The target is a CXXX repeat peptide modification system protein from Bacillota.

Target sequence: MNVKKIGKVNIGEKRAMEKIYNKRAALDELIFTICKESSPELYKKVSDDLNNAINEYNNWWKNISEKYNWIIGKDEYLILDFNTCDVIVEKLNSCENKI

Starting binder, a 94-residue miniprotein: SEEEIEELLEEFEEELEEFFEDFEEKHGVDIYWEISYEKEDDIYEVEVSIETNLRPDDDEIYNTHVTARSNNLRQVFKNLFAIIQFKFDYLAEN

Co-folded model of the target and the binder:
Amino acid sequence: MNVKKIGKVNIGEKRAMEKIYNKRAALDELIFTICKESSPELYKKVSDDLNNAINEYNNWWKNISEKYNWIIGKDEYLILDFNTCDVIVEKLNSCENKI
Amino acid sequence: SEEEIEELLEEFEEELEEFFEDFEEKHGVDIYWEISYEKEDDIYEVEVSIETNLRPDDDEIYNTHVTARSNNLRQVFKNLFAIIQFKFDYLAEN
Repeated sequence: MNVKKIGKVNIGEKRAMEKIYNKRAALDELIFTICKESSPELYKKVSDDLNNAINEYNNWWKNISEKYNWIIGKDEYLILDFNTCDVIVEKLNSCENKI
Repeated sequence: SEEEIEELLEEFEEELEEFFEDFEEKHGVDIYWEISYEKEDDIYEVEVSIETNLRPDDDEIYNTHVTARSNNLRQVFKNLFAIIQFKFDYLAEN
């Protein structure tokens, strides 16, 4: 099965997204498990930090796509392979977990 | 390749144990954790289940799960450790 590689990012760019991804993953899980009623201040902080992490995630993709002039179809999205720094094009109709 | 998987899993467990022991000592908490491993269609999935009191004298028990998946097992462990480290450092600060 052929993977559709559209390009590659440098190691610094990959490390930046890797940090953002791991932070978002941690906060996504925390917001799911924190009891809002017993810990309302922590819940709000987690929620705010998660929103910021989501914005960082989206901004990274925006900046990278602009830098490398990547244009993809409406039924497509991009995935970063942290091992190879390759950027891969996937179809939206796929029911797969994404990095 | 089963020997390589066992070696990587053992190495990861040692890193987790060291991190959790240091965290327990620094914050006076008790951490219980278990690891589960699964491979399906060349995709590795590892989950760490964690149970801890977040404060020394707190009766409230925090339960959490951290999961990562990749076709590269070293990447799975790298992501898991980074997520766990961020999560526990974050909770300690807040």

All structures here are computed, so every effect on binding is a prediction rather than a measurement.

Does changing the binder's Gln75 to Ile and Asn94 to His enhance binding? Gln75 hydrogen-bonds to target Glu18 and rests against Asn83, while Asn94 touches target Lys45. No, the pair reduces predicted binding. His94 adds contact with Leu42, and Ile75 keeps Asn83 but cannot hydrogen-bond to Glu18. That lost bond may be the cost, though neither edit is tested alone.

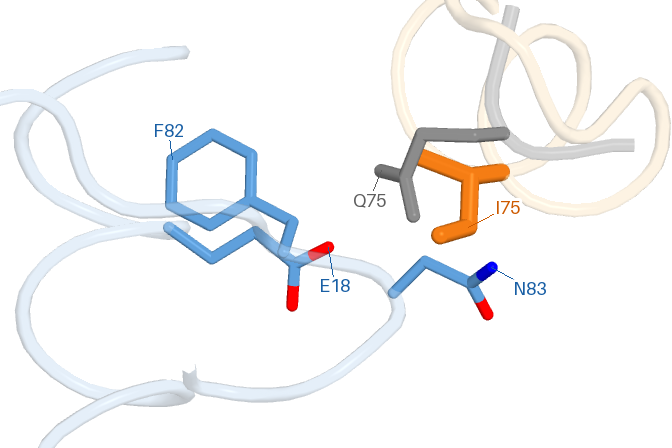
Gln75 to Ile near target Glu18, Phe82 and Asn83, with the old side chain gray, the new one orange and target residues blue. The close-ups each come from a single predicted structure, whose polar contacts are dashed; the discussion ignores those that don't recur across predictions.

Which way does binding move with His65 to Lys and Phe86 to Lys? Binder His65 grazes target Glu29, and Phe86, on the second helix, lies against target Lys23, Ala26 and Leu27. Predicted binding drops sharply. The mutant cannot be placed reliably on the target, so its contacts are unknown. A charge on that largely nonpolar patch, beside Lys23, is a plausible cause, but the edit at 65 could contribute.

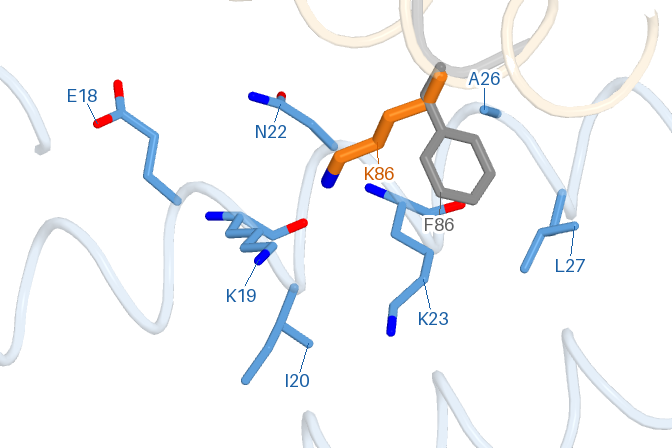
Phe86 to Lys, with the mutant laid onto the earlier pose near target Lys23, Ala26 and Leu27.

Does Tyr90 to Phe gain or lose affinity? This binder tyrosine sits among target Leu27, Leu30, Lys45 and Val46 and hydrogen-bonds to Asp49. It loses predicted affinity. Phenylalanine keeps Leu30, Lys45 and Val46 but gives up Leu27 and Asp49. Only a hydroxyl has gone, which suggests that its bond to Asp49 helps seat the ring.

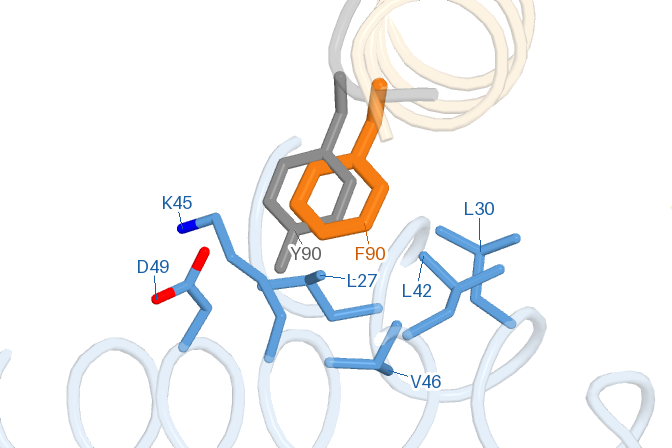
Tyr90 to Phe among target Leu27, Leu30, Lys45, Val46 and Asp49.

Should we prioritize Asn79 to Gln? On the binder's second helix, Asn79 only brushes target Glu18, Tyr21, Asn22 and Phe82. There is no particular reason to, as predicted binding is about the same. The longer amide hydrogen-bonds to Asn22, while binder Ala82 loses contact with that residue, so the changes may cancel. The starting design remains the current lead.

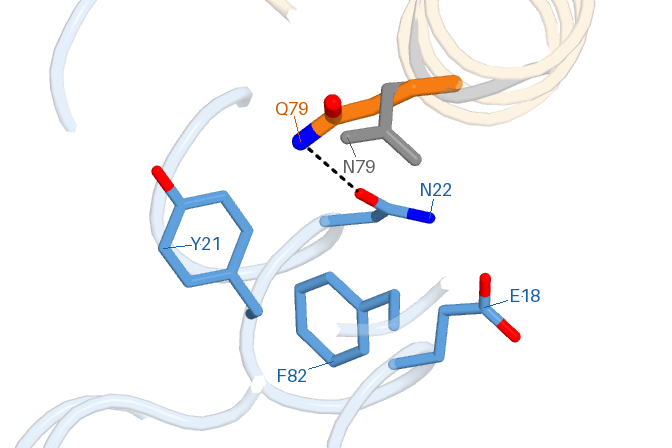
Asn79 to Gln beside target Glu18, Tyr21, Asn22 and Phe82.

With Glu60 to Tyr and Tyr62 to Leu, does the binder become less sticky? In this binder loop, Glu60 has no lasting partner and Tyr62 hydrogen-bonds to target Thr33. No, it is predicted to become stickier, and both edits enter the current lead. Tyr60 hydrogen-bonds to the backbone of Thr33, Leu62 nestles against the same residue, and the backbone of binder His65 bonds to Glu29. The loop may fit better with two residues engaging Thr33, though this mutant cannot divide the credit.

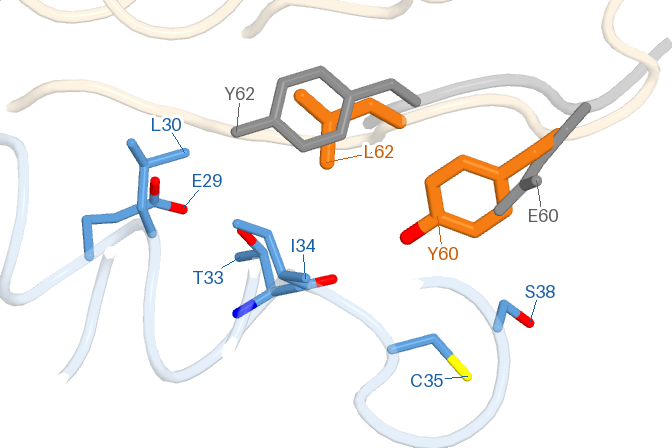
Glu60 to Tyr and Tyr62 to Leu around target Leu30, Thr33 and Ile34.

Does Thr64 to Leu enhance binding? In the current lead, this threonine on the binder's third strand hydrogen-bonds to target Glu29. No, it greatly reduces predicted binding. Leucine touches Thr33 instead and has no hydroxyl to offer the carboxylate. The new nonpolar contact appears to be a poor substitute for the bond.

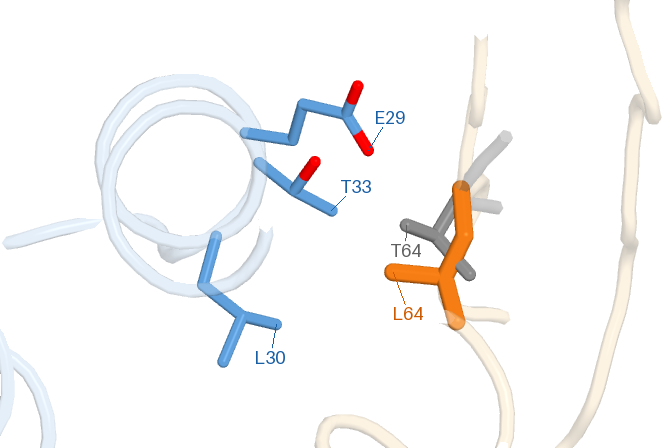
Thr64 to Leu near target Glu29, Leu30 and Thr33.

In which direction does Asn79 to Phe take binding? Binder Asn79 still lies loosely beside target Glu18, Tyr21, Asn22 and Phe82. Predicted binding shows no real shift. The ring meets Tyr21 and Phe82, but the hydrogen bonds from binder Gln75 to Glu18 and from His65 to Glu29 disappear. Aromatic contact gained may be offset by polar contact lost, and the current lead stays.

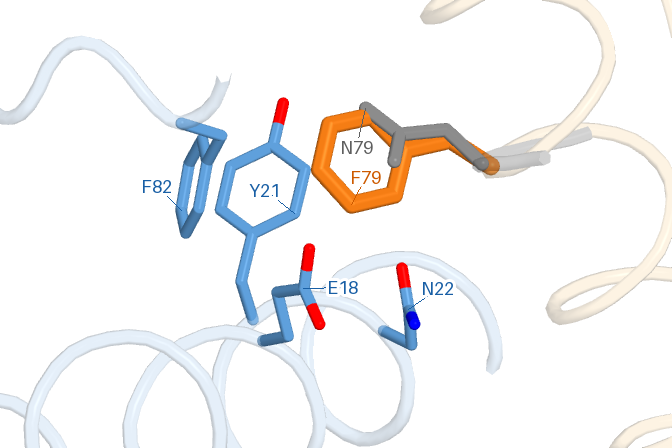
Asn79 to Phe beside target Glu18, Tyr21, Asn22 and Phe82.

Is affinity gained or lost with Asn72 to Ala? Near the start of the binder's second helix, Asn72 leans on target Asn83. Predicted affinity is gained, and this mutant becomes the current lead. Alanine hardly reaches Asn83, yet binder Gln75 gains a hydrogen bond to Lys14, Asn79 meets Glu18 and Tyr60 settles against Thr33, while the contacts of His65 with Glu29 and Ala82 with Asn22 fade. A small, helix-favoring residue may let its neighbors sit better.

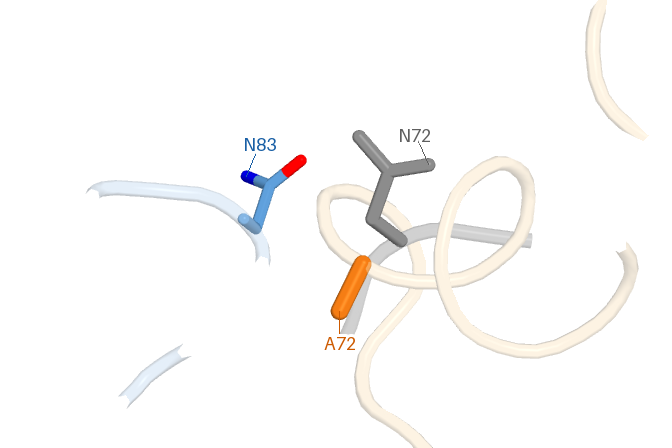
Asn72 to Ala opposite target Asn83.

Does Phe12 to Leu deserve priority? Phe12 belongs to the binder's first helix and makes no persistent contact with the target. Not especially, since predicted binding is essentially unchanged. Leucine is just as detached, and although binder Lys78 moves away from the like charge of target Lys14, no benefit shows. The edit is left behind.

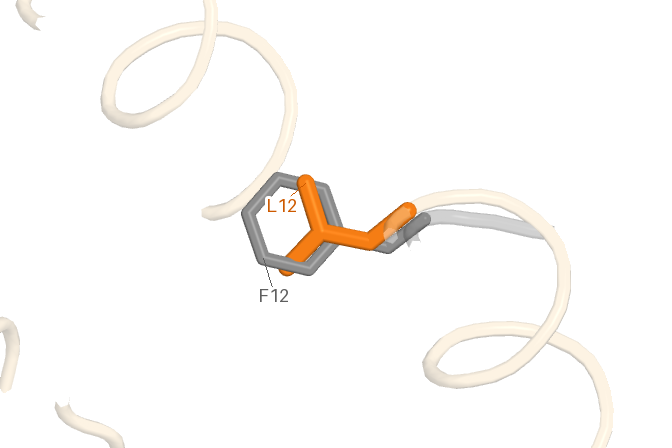
Phe12 to Leu, with no target residue close enough to draw.

Do Asn63 to Arg and Asn71 to Thr make the binder less sticky? Binder Asn63 skims target Glu29 from a loop, and Asn71 hydrogen-bonds through its backbone to target Asn83. Yes, the model makes it less sticky. Arg63 only grazes Glu29 and Thr33, and Thr71 loses the bond and lies faintly against Asp81. The bond from binder Gln75 to Lys14 also goes. A disturbed start to the second helix could explain this, but the pair cannot settle which edit is responsible.

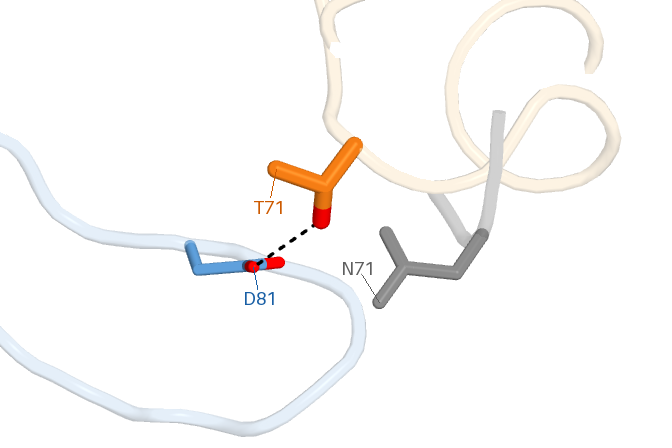
Asn71 to Thr near target Asp81, with the old binder laid onto the new pose.

Does Thr64 to Leu enhance binding now that the current lead carries Ala72? Binder Thr64 still hydrogen-bonds to target Glu29. No, it again reduces predicted binding, though less severely. This time leucine finds no stable partner, and binder Tyr60 leaves Thr33. Both backgrounds point to the value of a hydroxyl facing Glu29.

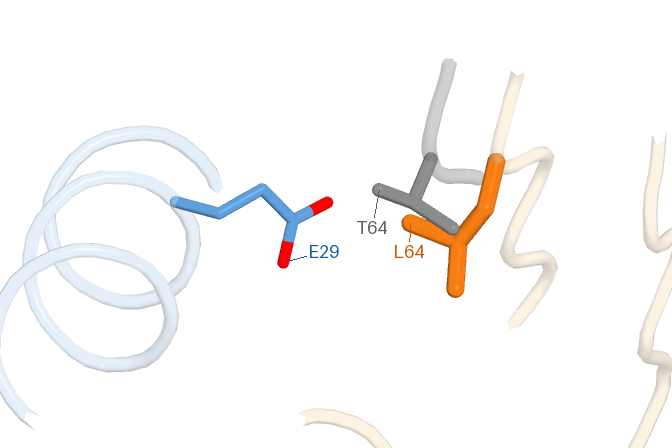
Thr64 to Leu opposite target Glu29.

Where does binding go with Arg55 to Glu and Asn79 to Gln? Binder Arg55 reaches from a loop to target Leu42, and Asn79 now rests against Glu18 and Asn22. It goes down in the prediction. Glu55 loses Leu42, Gln79 only brushes Tyr21, Asn22 and Phe82, and binder Gln75 loses its bond to Lys14. Gln79 was neutral earlier, which casts suspicion on the shorter, oppositely charged Glu55, but position 79 now has closer contacts to lose, so either could matter.

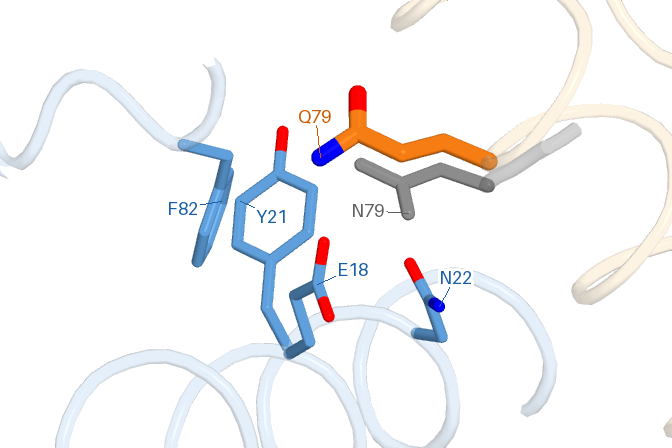
Asn79 to Gln near target Glu18, Tyr21, Asn22 and Phe82.

Does the binder gain or lose affinity with Ser49 to Leu? Ser49, on its second strand, has no regular contact with the target. Neither, as predicted affinity holds about level. Leucine makes no regular contact either, so the extra nonpolar surface presumably has nothing on the target to cover.

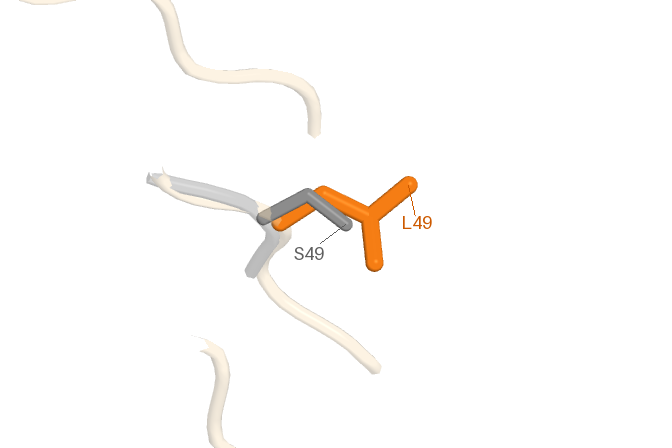
Ser49 to Leu, with no target residue within drawing range.

Should Asn71 to Thr, on its own, be a priority? Binder Asn71 supplies the backbone hydrogen bond to target Asn83. No, predicted binding falls steeply. Threonine barely reaches Asp81 and Asn83, and the binder's contacts from Arg55 to Leu42, Tyr60 to Thr33 and Gln75 to Lys14 vanish, despite new bonds to Glu29 and Asn22. Since the lost bond at 71 uses the backbone, the branched side chain probably acts indirectly, shifting how the helix sits. This edit could account for the earlier pair's decline.

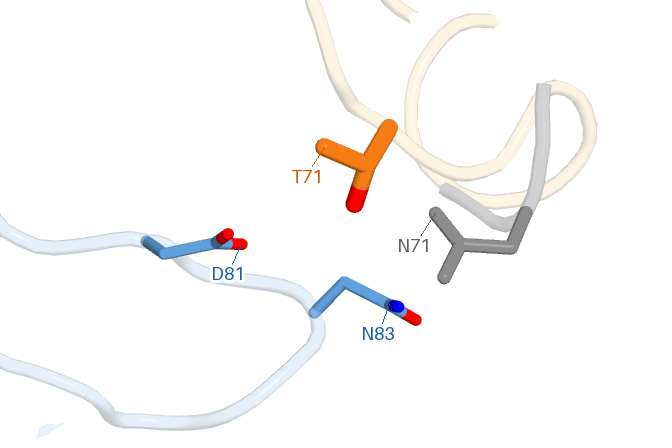
Asn71 to Thr near target Asp81 and Asn83, with the old binder laid onto the new pose.

Is the binder less sticky with Asn63 to Arg alone? Binder Asn63 has only a glancing contact with target Glu29. No, it is predicted to be about equally sticky. Arginine forms no salt bridge with Glu29 and finds no other lasting partner, while binder Tyr90 adds a bond to the backbone of Lys45. This further implicates Thr71 in the paired mutant.

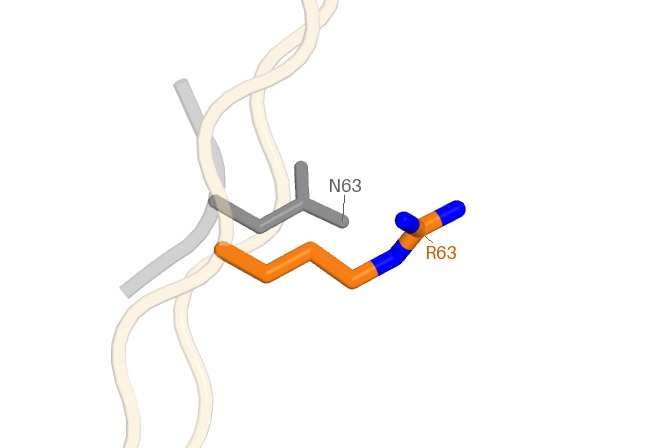
Asn63 to Arg, with no target residue near enough to show.

Does Leu62 to Tyr, restoring the original residue, enhance binding? In the current lead, binder Leu62 lies against target Thr33. No, predicted binding is practically unaltered. Tyrosine covers Thr33 too, so either side chain seems adequate. Leu62 stays, but the earlier gain in this loop may owe more to the edit at 60.

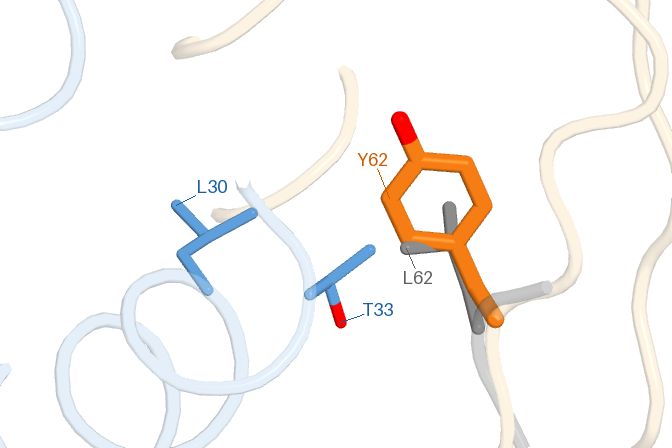
Leu62 to Tyr beside target Leu30 and Thr33.

Which way does Tyr60 to His move binding? Binder Tyr60 also rests on target Thr33. Predicted binding stays roughly where it is. Histidine makes no consistent target contact, so touching Thr33 from here seems dispensable. Perhaps removing the charge of Glu60 mattered more than adding tyrosine, but the contacts do not explain the loop's gain.

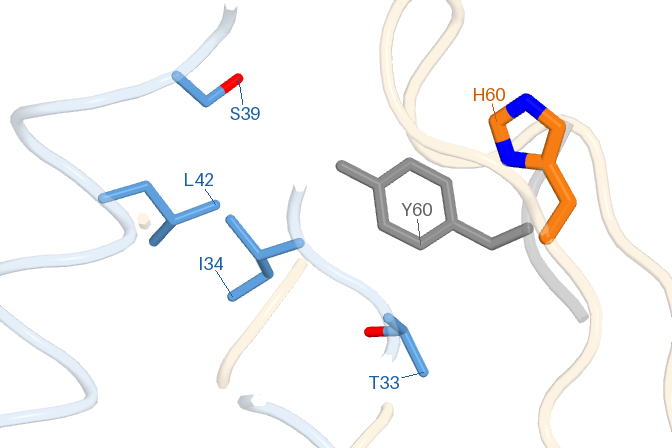
Tyr60 to His near target Thr33, Ile34, Ser39 and Leu42.

The best design overall is the current lead, carrying Glu60 to Tyr, Tyr62 to Leu and Asn72 to Ala. It has a confidently modelled interface and is predicted to bind far better than the starting design.

Its sequence: SEEEIEELLEEFEEELEEFFEDFEEKHGVDIYWEISYEKEDDIYEVEVSIETNLRPDDDYILNTHVTARSNALRQVFKNLFAIIQFKFDYLAEN

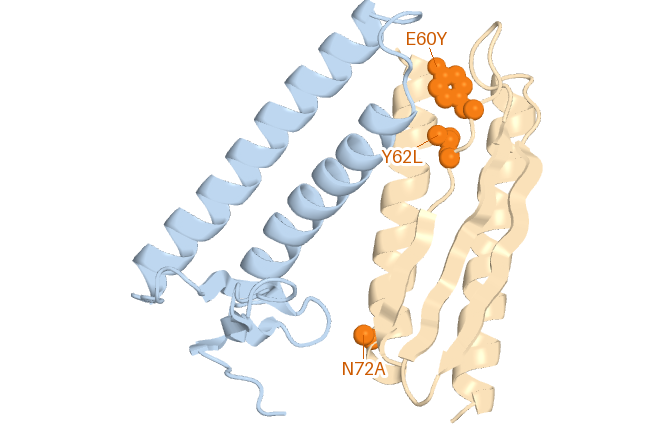
The whole final complex, with the target pale blue, the binder pale orange and the side chains that differ from the start as orange spheres.

What does this target want from a binder? The predictions favor a helix that lays nonpolar side chains along the target's helical face: binder Ile83 on Asn22, Ala25 and Ala26, Phe86 on Lys23, Ala26 and Leu27, and Leu91 on Leu30. Binder position 90 is best served by tyrosine, whose ring covers Leu27, Leu30 and Val46 while its hydroxyl reaches Asp49.

Polar partners surround that patch. Target Glu29 takes a hydrogen bond from binder Thr64 and a salt bridge from Lys87, and target Lys14 and Glu18 bond to Gln75. Near target Asn83, the predictions favor keeping binder Asn71 and placing a small alanine at 72. Beside target Thr33, leucine or tyrosine serves at 62, and tyrosine or histidine at 60.

The predictions argue against leucine at 64, phenylalanine at 90 and threonine at 71. Lysine at 86, isoleucine at 75 and glutamate at 55 are also suspect, though each is seen only alongside another edit. The single edits tried at 12, 49, 63 and 79 bring no predicted gain, even when they add a contact.